Replacements in a nanobody against an SUI1 domain-containing protein

The target is an SUI1 domain-containing protein from Bacteroidota.

Target sequence: MTKSKNKNQYDRGIVYSTNPEFQFNDSQNTEPQTLPPPQQNLRVLLDRKLKGGKKATLITGFIGSSADLAALAKQMKNLCAAGGSVTHGEILVQGDFRQKVMDFLLSKGYKVKLSGG

Starting nanobody, numbered sequentially along the chain: QVQLQESGGGSVQPGGSLTLSCAASGYGTIPILSGWFRQAPGKENEGVAAIRVGDGTITYADSVKGRFTISRDNAKDTVYLRMNSLKPEDTAIYYCASLRWNYDTGRSRTYWGQGTQVTVSS

All structures and binding effects here are model predictions, so experiments might show something different.

Candidate 1. With Y27R and T59L, predicted affinity for the target will probably stay put. In the binder's CDR1, Tyr27 rests against the target's His88, whereas Arg27 forms a salt bridge with the target's Glu90. In CDR2, Leu59 lies against the target's Phe22 just as Thr59 does, and the binder's Leu33 and Arg52 also come to touch that ring. The salt bridge may simply compensate for the lost aromatic contact, though the two replacements cannot be judged separately. The starting design remains the running best.

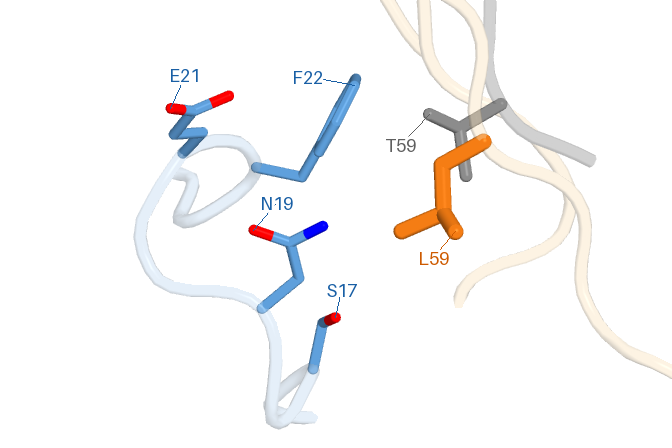
T59L near the target's Glu21 and Phe22, with the old side chain in gray, the new one in orange and target residues in blue. Dashes in these pictures mark polar contacts in a single prediction; the text counts only contacts that most of the models share.

Candidate 2. The predicted affinity conferred by W101F and S108W exceeds that of the running best. Both positions are in CDR3. Phe101 keeps the tryptophan's contacts with the target's Glu31 and Pro32 but gives up Thr30. Ser108 only grazes the target, while Trp108 spreads over its Asp26, Gln28 and Pro32 and hydrogen bonds to the backbone of its Thr30. Elsewhere, the binder's Tyr103 gains a hydrogen bond to the backbone of the target's Phe62, and the binder's Ile30 leaves Pro32. An indole offers both a broad face and a hydrogen bond donor, which plausibly suits this polar loop, and the smaller ring at 101 may make room for it. The credit belongs to the pair, and both are carried forward in the new running best.

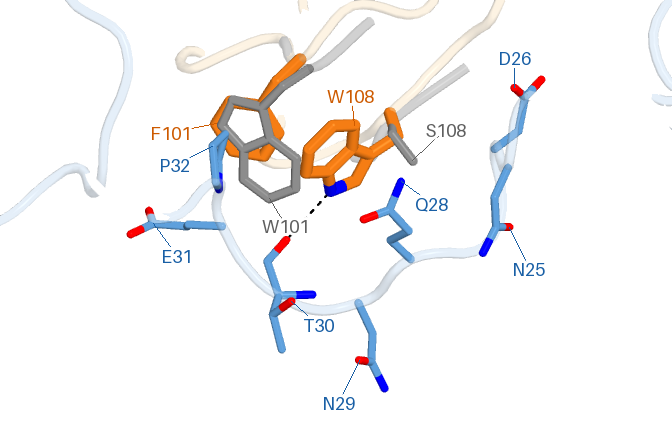
S108W and W101F beside the target's Asp26, Gln28, Thr30, Glu31 and Pro32.

Candidate 3. Against the running best, T59W and D104H are predicted to make the nanobody a poorer binder. Trp59 in CDR2 keeps the threonine's contact with the target's Phe22, drops Glu21 and reaches Val15, Tyr16 and Ser17. In CDR3, Asp104 hydrogen bonds to both the side chain and the backbone of the target's His88, but His104 keeps only the side-chain bond. The pose also shifts. The bulky tryptophan may displace the binder, or the lost backbone bond may matter, and neither replacement is kept.

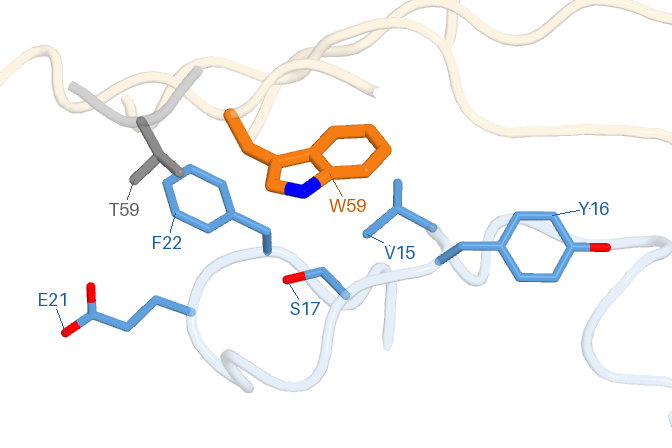
T59W with the target's Val15, Tyr16, Ser17, Glu21 and Phe22.

Candidate 4. With G28R, modelled affinity is likely to hold steady. Gly28 in CDR1 hardly reaches the target's His88, and Arg28 settles against it. The binder's Ile32 and Leu99 also pick up contacts with the target's Ile63 and Asp26, respectively. The arginine forms no salt bridge with the nearby Glu90 of the target, and its added contact may be too peripheral to count. The running best is unchanged.

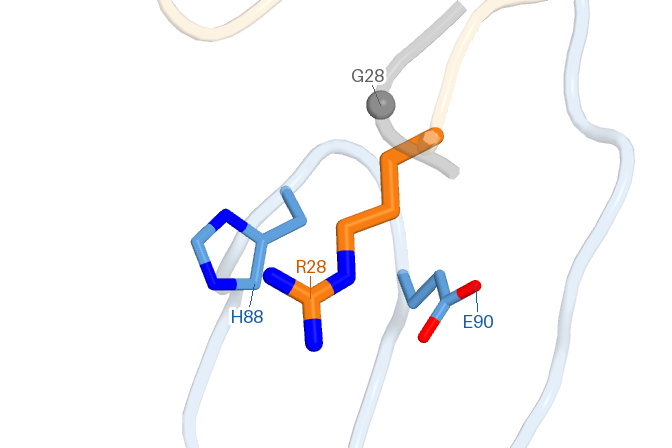
G28R next to the target's His88 and Glu90.

Candidate 5. The predicted affinity conferred by Y103T and R109N falls far below that of the running best. Both replacements are in CDR3, and the candidate cannot be placed on the target with confidence, so its new contacts are unknown. Tyr103 in the running best hydrogen bonds to the backbone of the target's Phe62 and Gly64 and nestles among Gly64, Ser66, Leu69 and Gly89. The binder's Arg109 only brushes the target's Asp26. Threonine has neither the reach nor the ring of tyrosine, which makes Y103T the likelier cause, although this is not isolated. Both are discarded.

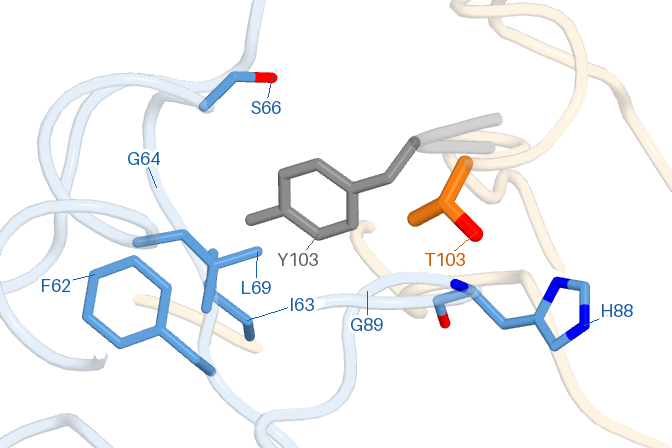
Y103T, with the variant laid onto the earlier design's pose, among the target's Phe62, Gly64, Ser66, Leu69 and Gly89.

Candidate 6. Relative to the running best, G28L and P31I are expected to weaken binding. Neither CDR1 position makes much contact before or after: residue 28 goes from skimming the target's His88 to skimming Glu90, and residue 31 stays at the edge of the target's Ile63. The binder's Ile32 moves from the target's Pro32 to Ile63, while its Leu99 and Thr110 gain packing on the target's Asp26. These contacts do not explain the decline. Since position 28 tolerates arginine, losing the proline's constraint on the loop is one possibility. Neither replacement is kept.

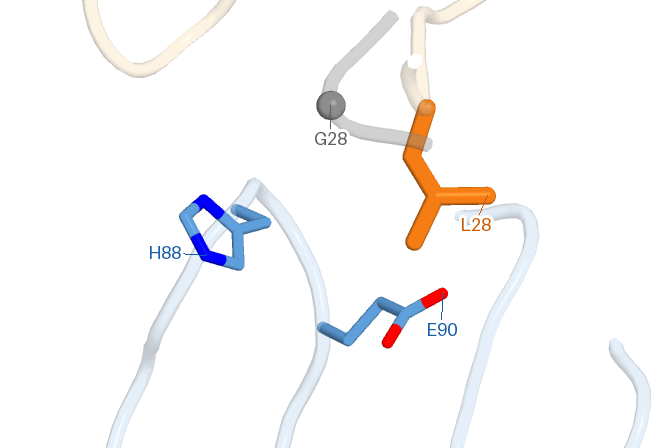
G28L near the target's His88 and Glu90.

Candidate 7. With V53M and F101V, predicted affinity drops sharply. In the running best, Val53 in CDR2 touches the target's Ile63, and Phe101 in CDR3 covers the target's Glu31 and Pro32. No reliable binding arrangement emerges for the candidate. Aromatic rings stack well on proline, and both tryptophan and phenylalanine at 101 reach Pro32, so valine may be too short. The longer methionine could also crowd Ile63. The pair is set aside.

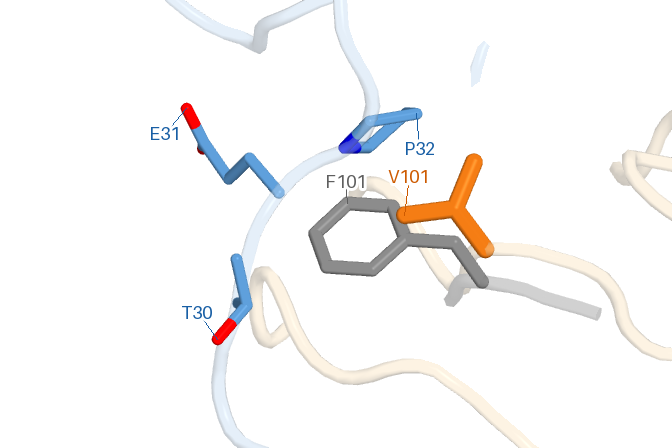
F101V beside the target's Thr30, Glu31 and Pro32.

Candidate 8. The computed affinity conferred by T110R trails that of the running best. Thr110 in CDR3 lies against the target's Phe24 and hydrogen bonds to the target's Asp26 through both its backbone and its side chain. Arg110 keeps the Phe24 contact and bonds to that residue's backbone, but it loses Asp26 altogether, despite their opposite charges. The long side chain probably fits poorly where the two chains run close together. Thr110 stays.

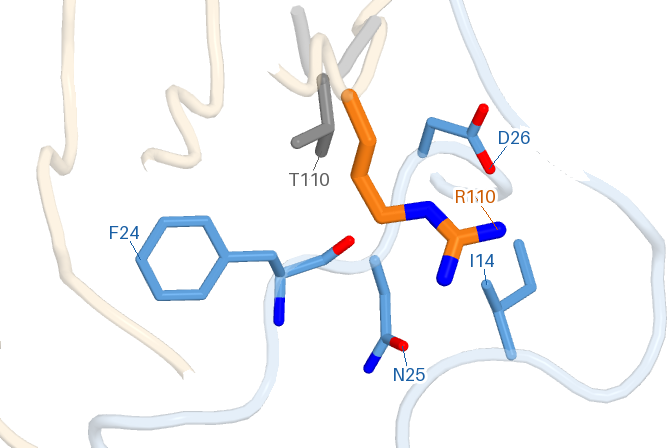
T110R with the target's Phe24, Asn25 and Asp26.

Candidate 9. Against the running best, T110N is predicted to leave binding about the same. Asn110 also lacks the threonine's hydrogen bonds to the target's Asp26, yet it fits against both Phe24 and Asp26. The binder's Ala50 gains contact with Phe24, and its Leu99 with Asp26. Set beside the arginine result, this suggests that a compact side chain staying close to Asp26 matters more than those particular bonds. The replacement is not carried forward.

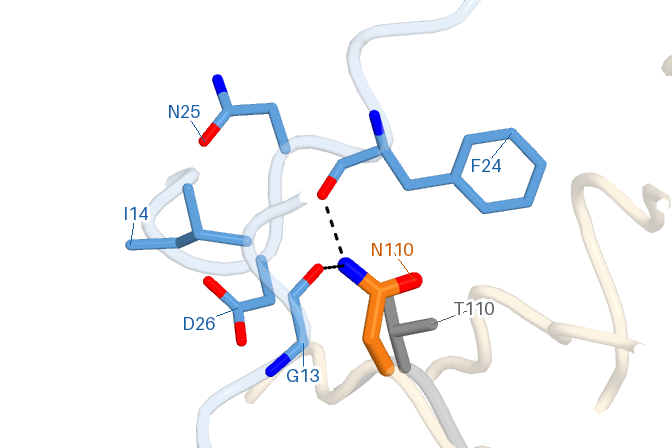
T110N with the target's Phe24, Asn25 and Asp26.

Candidate 10. With L33E and T59I, affinity is expected to stay about level. Glu33 in CDR1 still touches the target's Phe24, presumably through its methylene groups, and Ile59 in CDR2 preserves the contacts with the target's Glu21 and Phe22. In the binder's framework, Phe37 reaches the target's Ser17, while Glu44 and Asn45 engage the target's Thr18. The binder's Thr110 loses its packing on Phe24. Both replaced positions keep their partners, which may be why so little changes. The running best stands.

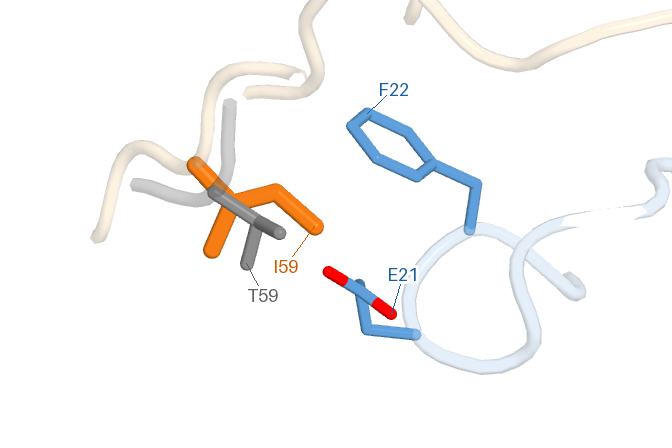
T59I against the target's Glu21 and Phe22.

Candidate 11. The predicted affinity conferred by I30N surpasses that of the running best. Ile30 in CDR1 offers only a nonpolar contact with the target's Ile63. Asn30 keeps it, adds contact with the target's Gly61, and hydrogen bonds to Arg43 and to the backbone of Asn41 and Gly61. Its neighbours engage too: the binder's Tyr27 bonds to the target's His88, and the backbone of the binder's Gly28 bonds to the target's Arg43 and Gly61. In exchange, the binder's Ile32 leaves the target's Pro32, and its Tyr103 loses the Phe62 bond and its packing on Gly64. An amide can both donate and accept hydrogen bonds, which appears to suit this patch of exposed polar groups and to anchor the loop. I30N is carried forward in the new running best.

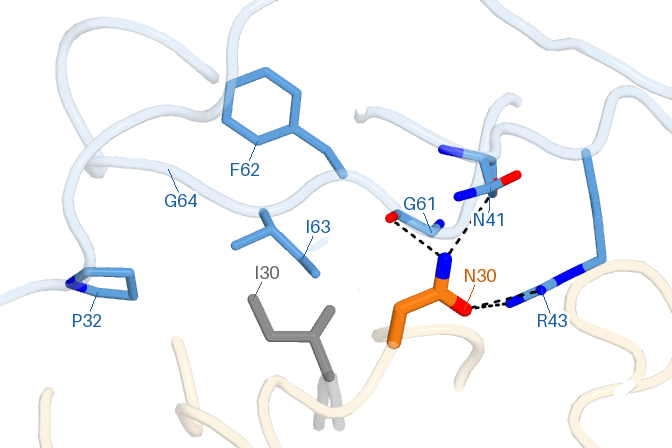
I30N among the target's Asn41, Arg43, Gly61 and Ile63.

Candidate 12. Against the running best, T110Y is predicted to give a much poorer binder. Tyr110 still touches the target's Phe24, but the threonine's hydrogen bond to the Phe24 backbone and all its contacts with Asp26 disappear. The binder's Leu99 also leaves Asp26, and in CDR1, Tyr27 and Gly28 lose their bonds to the target's His88 and Arg43. Framework residue Tyr95 newly engages the target's Arg12, evidently without making up the loss. As with arginine, a large side chain here seems to push CDR3 away from Asp26. Thr110 is retained.

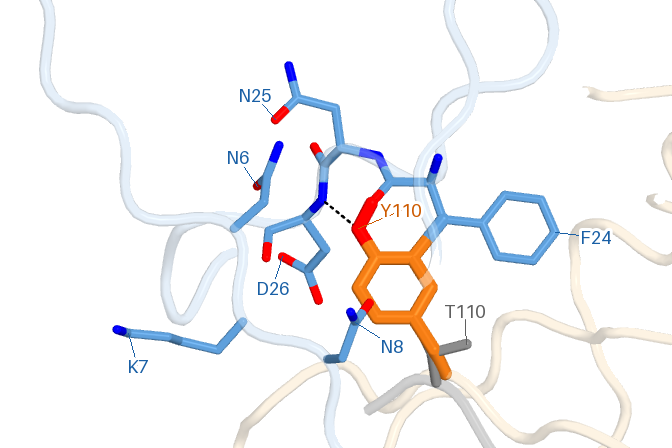
T110Y near the target's Phe24, Asn25 and Asp26.

Candidate 13. With D104E and G106K, modelled affinity will probably remain where it is. In CDR3, Glu104 keeps the aspartate's packing on the target's His88 and its bond to that backbone, but loses the bond to the histidine side chain. Gly106 has no lasting contact, whereas Lys106 forms a salt bridge with the target's Glu31. A small loss and a small gain could be cancelling, or both could be negligible. Neither replacement is adopted.

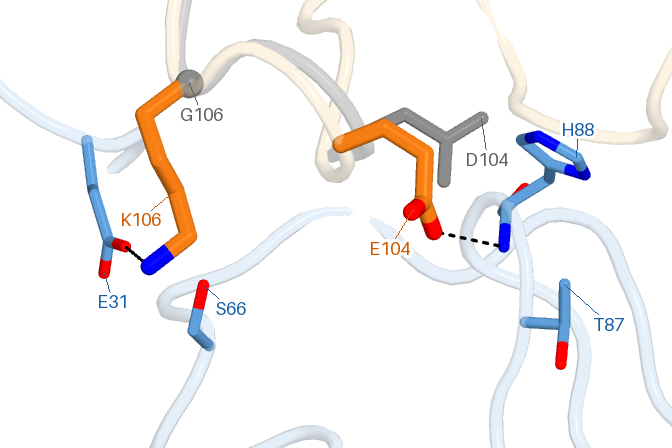
D104E and G106K with the target's Glu31, Ser66 and His88.

Candidate 14. The predicted affinity conferred by G106K alone roughly equals that of the running best. Lys106 again pairs with the target's Glu31 and here also hydrogen bonds to the target's Ser66. Exposed salt bridges often yield little, because both charges give up water and the lysine gives up mobility. The result also suggests that D104E costs little in the previous candidate. Gly106 stays.

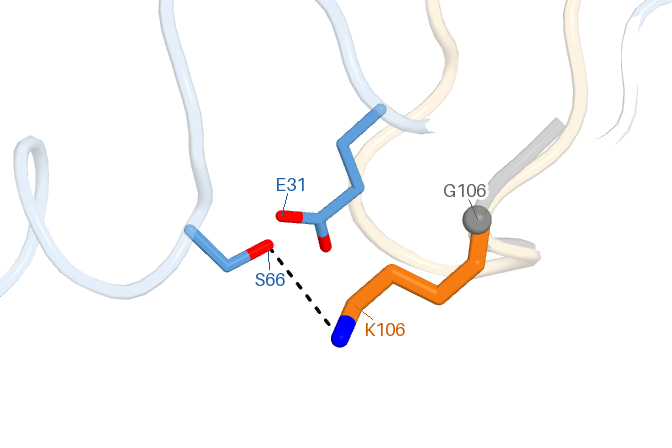
G106K beside the target's Glu31 and Ser66.

Candidate 15. Compared with the running best, S34L is predicted to weaken binding greatly. Serine and leucine at this CDR1 position both make only glancing contact with the target's Phe24. The differences lie elsewhere: the binder's Tyr27 and Gly28 lose their hydrogen bonds to the target's His88, Arg43 and Gly61. The binder's Arg52 gains a salt bridge with the target's Glu21, and its Tyr103 regains contact with the target's Gly64. Leucine may disturb how CDR1 sits, though its own contacts do not show how. It is not kept.

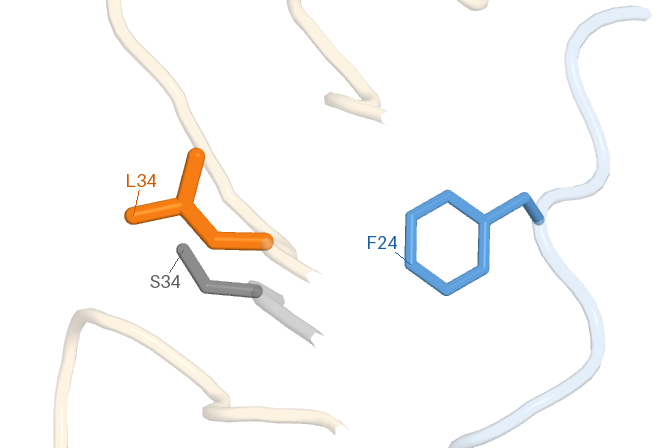
S34L near the target's Phe24.

Candidate 16. With I58L, predicted affinity is essentially unchanged. Neither side chain at this CDR2 position makes sustained contact with the target, so exchanging one hydrophobic isomer for another probably leaves the interface as it is. The running best keeps Ile58.

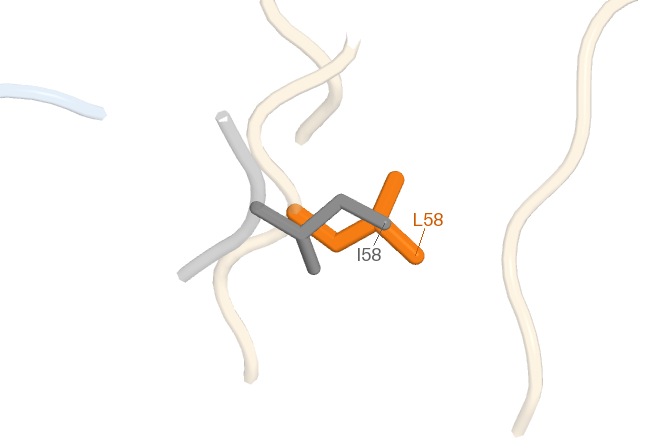
I58L, with no target residue close enough to be drawn.

Candidate 17. The computed affinity conferred by S34E is on a par with that of the running best. Glu34, like serine and leucine, scarcely meets the target's Phe24, but this time the CDR1 hydrogen bonds survive. Size alone therefore cannot account for the leucine result. Its branching or its nonpolar character may be responsible, but the contacts leave this open. Ser34 stays.

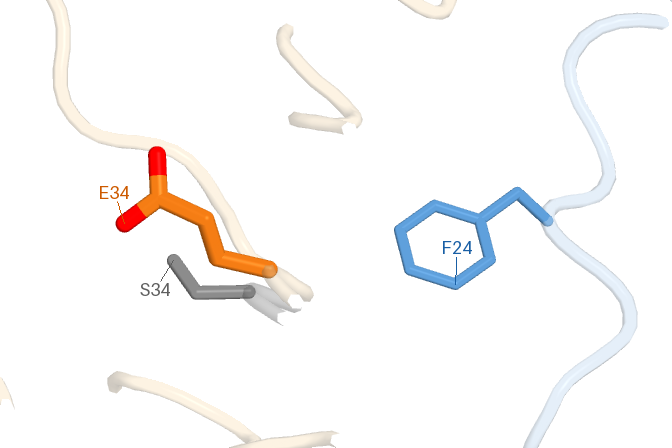
S34E near the target's Phe24.

Candidate 18. Against the running best, A97D and W108K are predicted to leave the nanobody a far poorer binder. In CDR3, Ala97 sits against the target's Phe24, and Asp97 loses that contact. Lys108 forms a salt bridge with the target's Asp26 and touches Thr30, but forfeits the tryptophan's packing on Asp26, Gln28 and Pro32 and its bond to the Thr30 backbone. The pose shifts, and the binder's Tyr27 and Gly28 lose their bonds to the target's His88, Arg43 and Gly61. A charge beside a hydrophobic ring and the loss of the indole are both plausible causes. Neither replacement is kept.

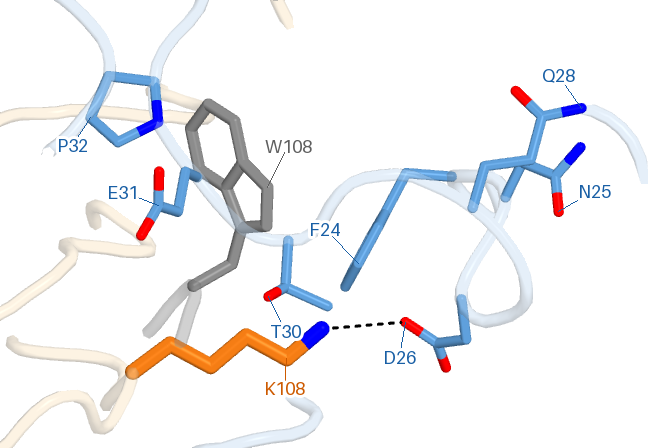
W108K with the target's Asp26, Gln28, Thr30 and Pro32.

The overall best is candidate 11, which carries I30N, W101F and S108W. It is predicted to bind far better than the starting design, and its interface is modelled with confidence.

Final sequence: QVQLQESGGGSVQPGGSLTLSCAASGYGTNPILSGWFRQAPGKENEGVAAIRVGDGTITYADSVKGRFTISRDNAKDTVYLRMNSLKPEDTAIYYCASLRFNYDTGRWRTYWGQGTQVTVSS

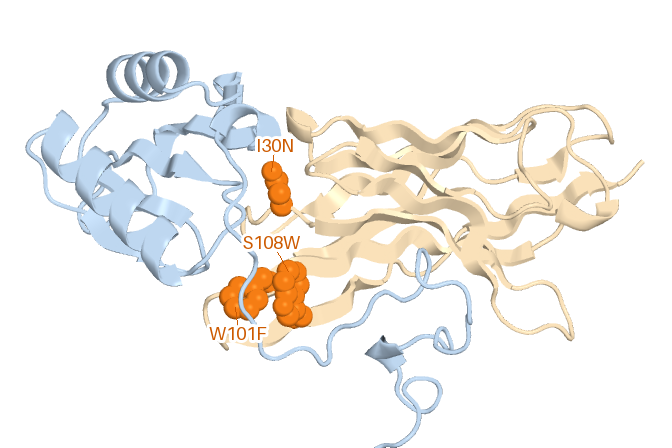
The whole final complex, with the target in pale blue, the binder in pale orange and the side chains that differ from the start as orange spheres.

For this target, the predictions favor a binder that covers the Phe22 and Phe24 rings with largely nonpolar side chains, here the binder's Leu33, Phe37, Ala50, Ala97 and Leu99. Along the target's loop from Asp26 to Pro32, they favor aromatic rings at binder positions 101 and 108, with phenylalanine and tryptophan the best pairing tried. Binder position 110 suits a compact polar residue, threonine or asparagine, that stays close to the target's Asp26.

On the target's folded domain, the predictions favor well-placed hydrogen bonds. The binder's Asn30 and the backbone of its Gly28 engage the target's Asn41, Arg43 and Gly61 between them. The binder's Tyr103 fits among the target's Gly64, Ser66, Leu69 and Gly89, and an acidic residue at binder position 104 meets the target's His88.

The predictions argue against arginine or tyrosine at binder position 110 and leucine at 34. Less certainly, because these come in pairs, they disfavor shrinking the binder's rings at 101 and 103, putting charges at 97 and 108, combining Trp59 with His104, and combining Leu28 with Ile31. Candidates that add salt bridges from binder positions 27 or 106 show no predicted gain.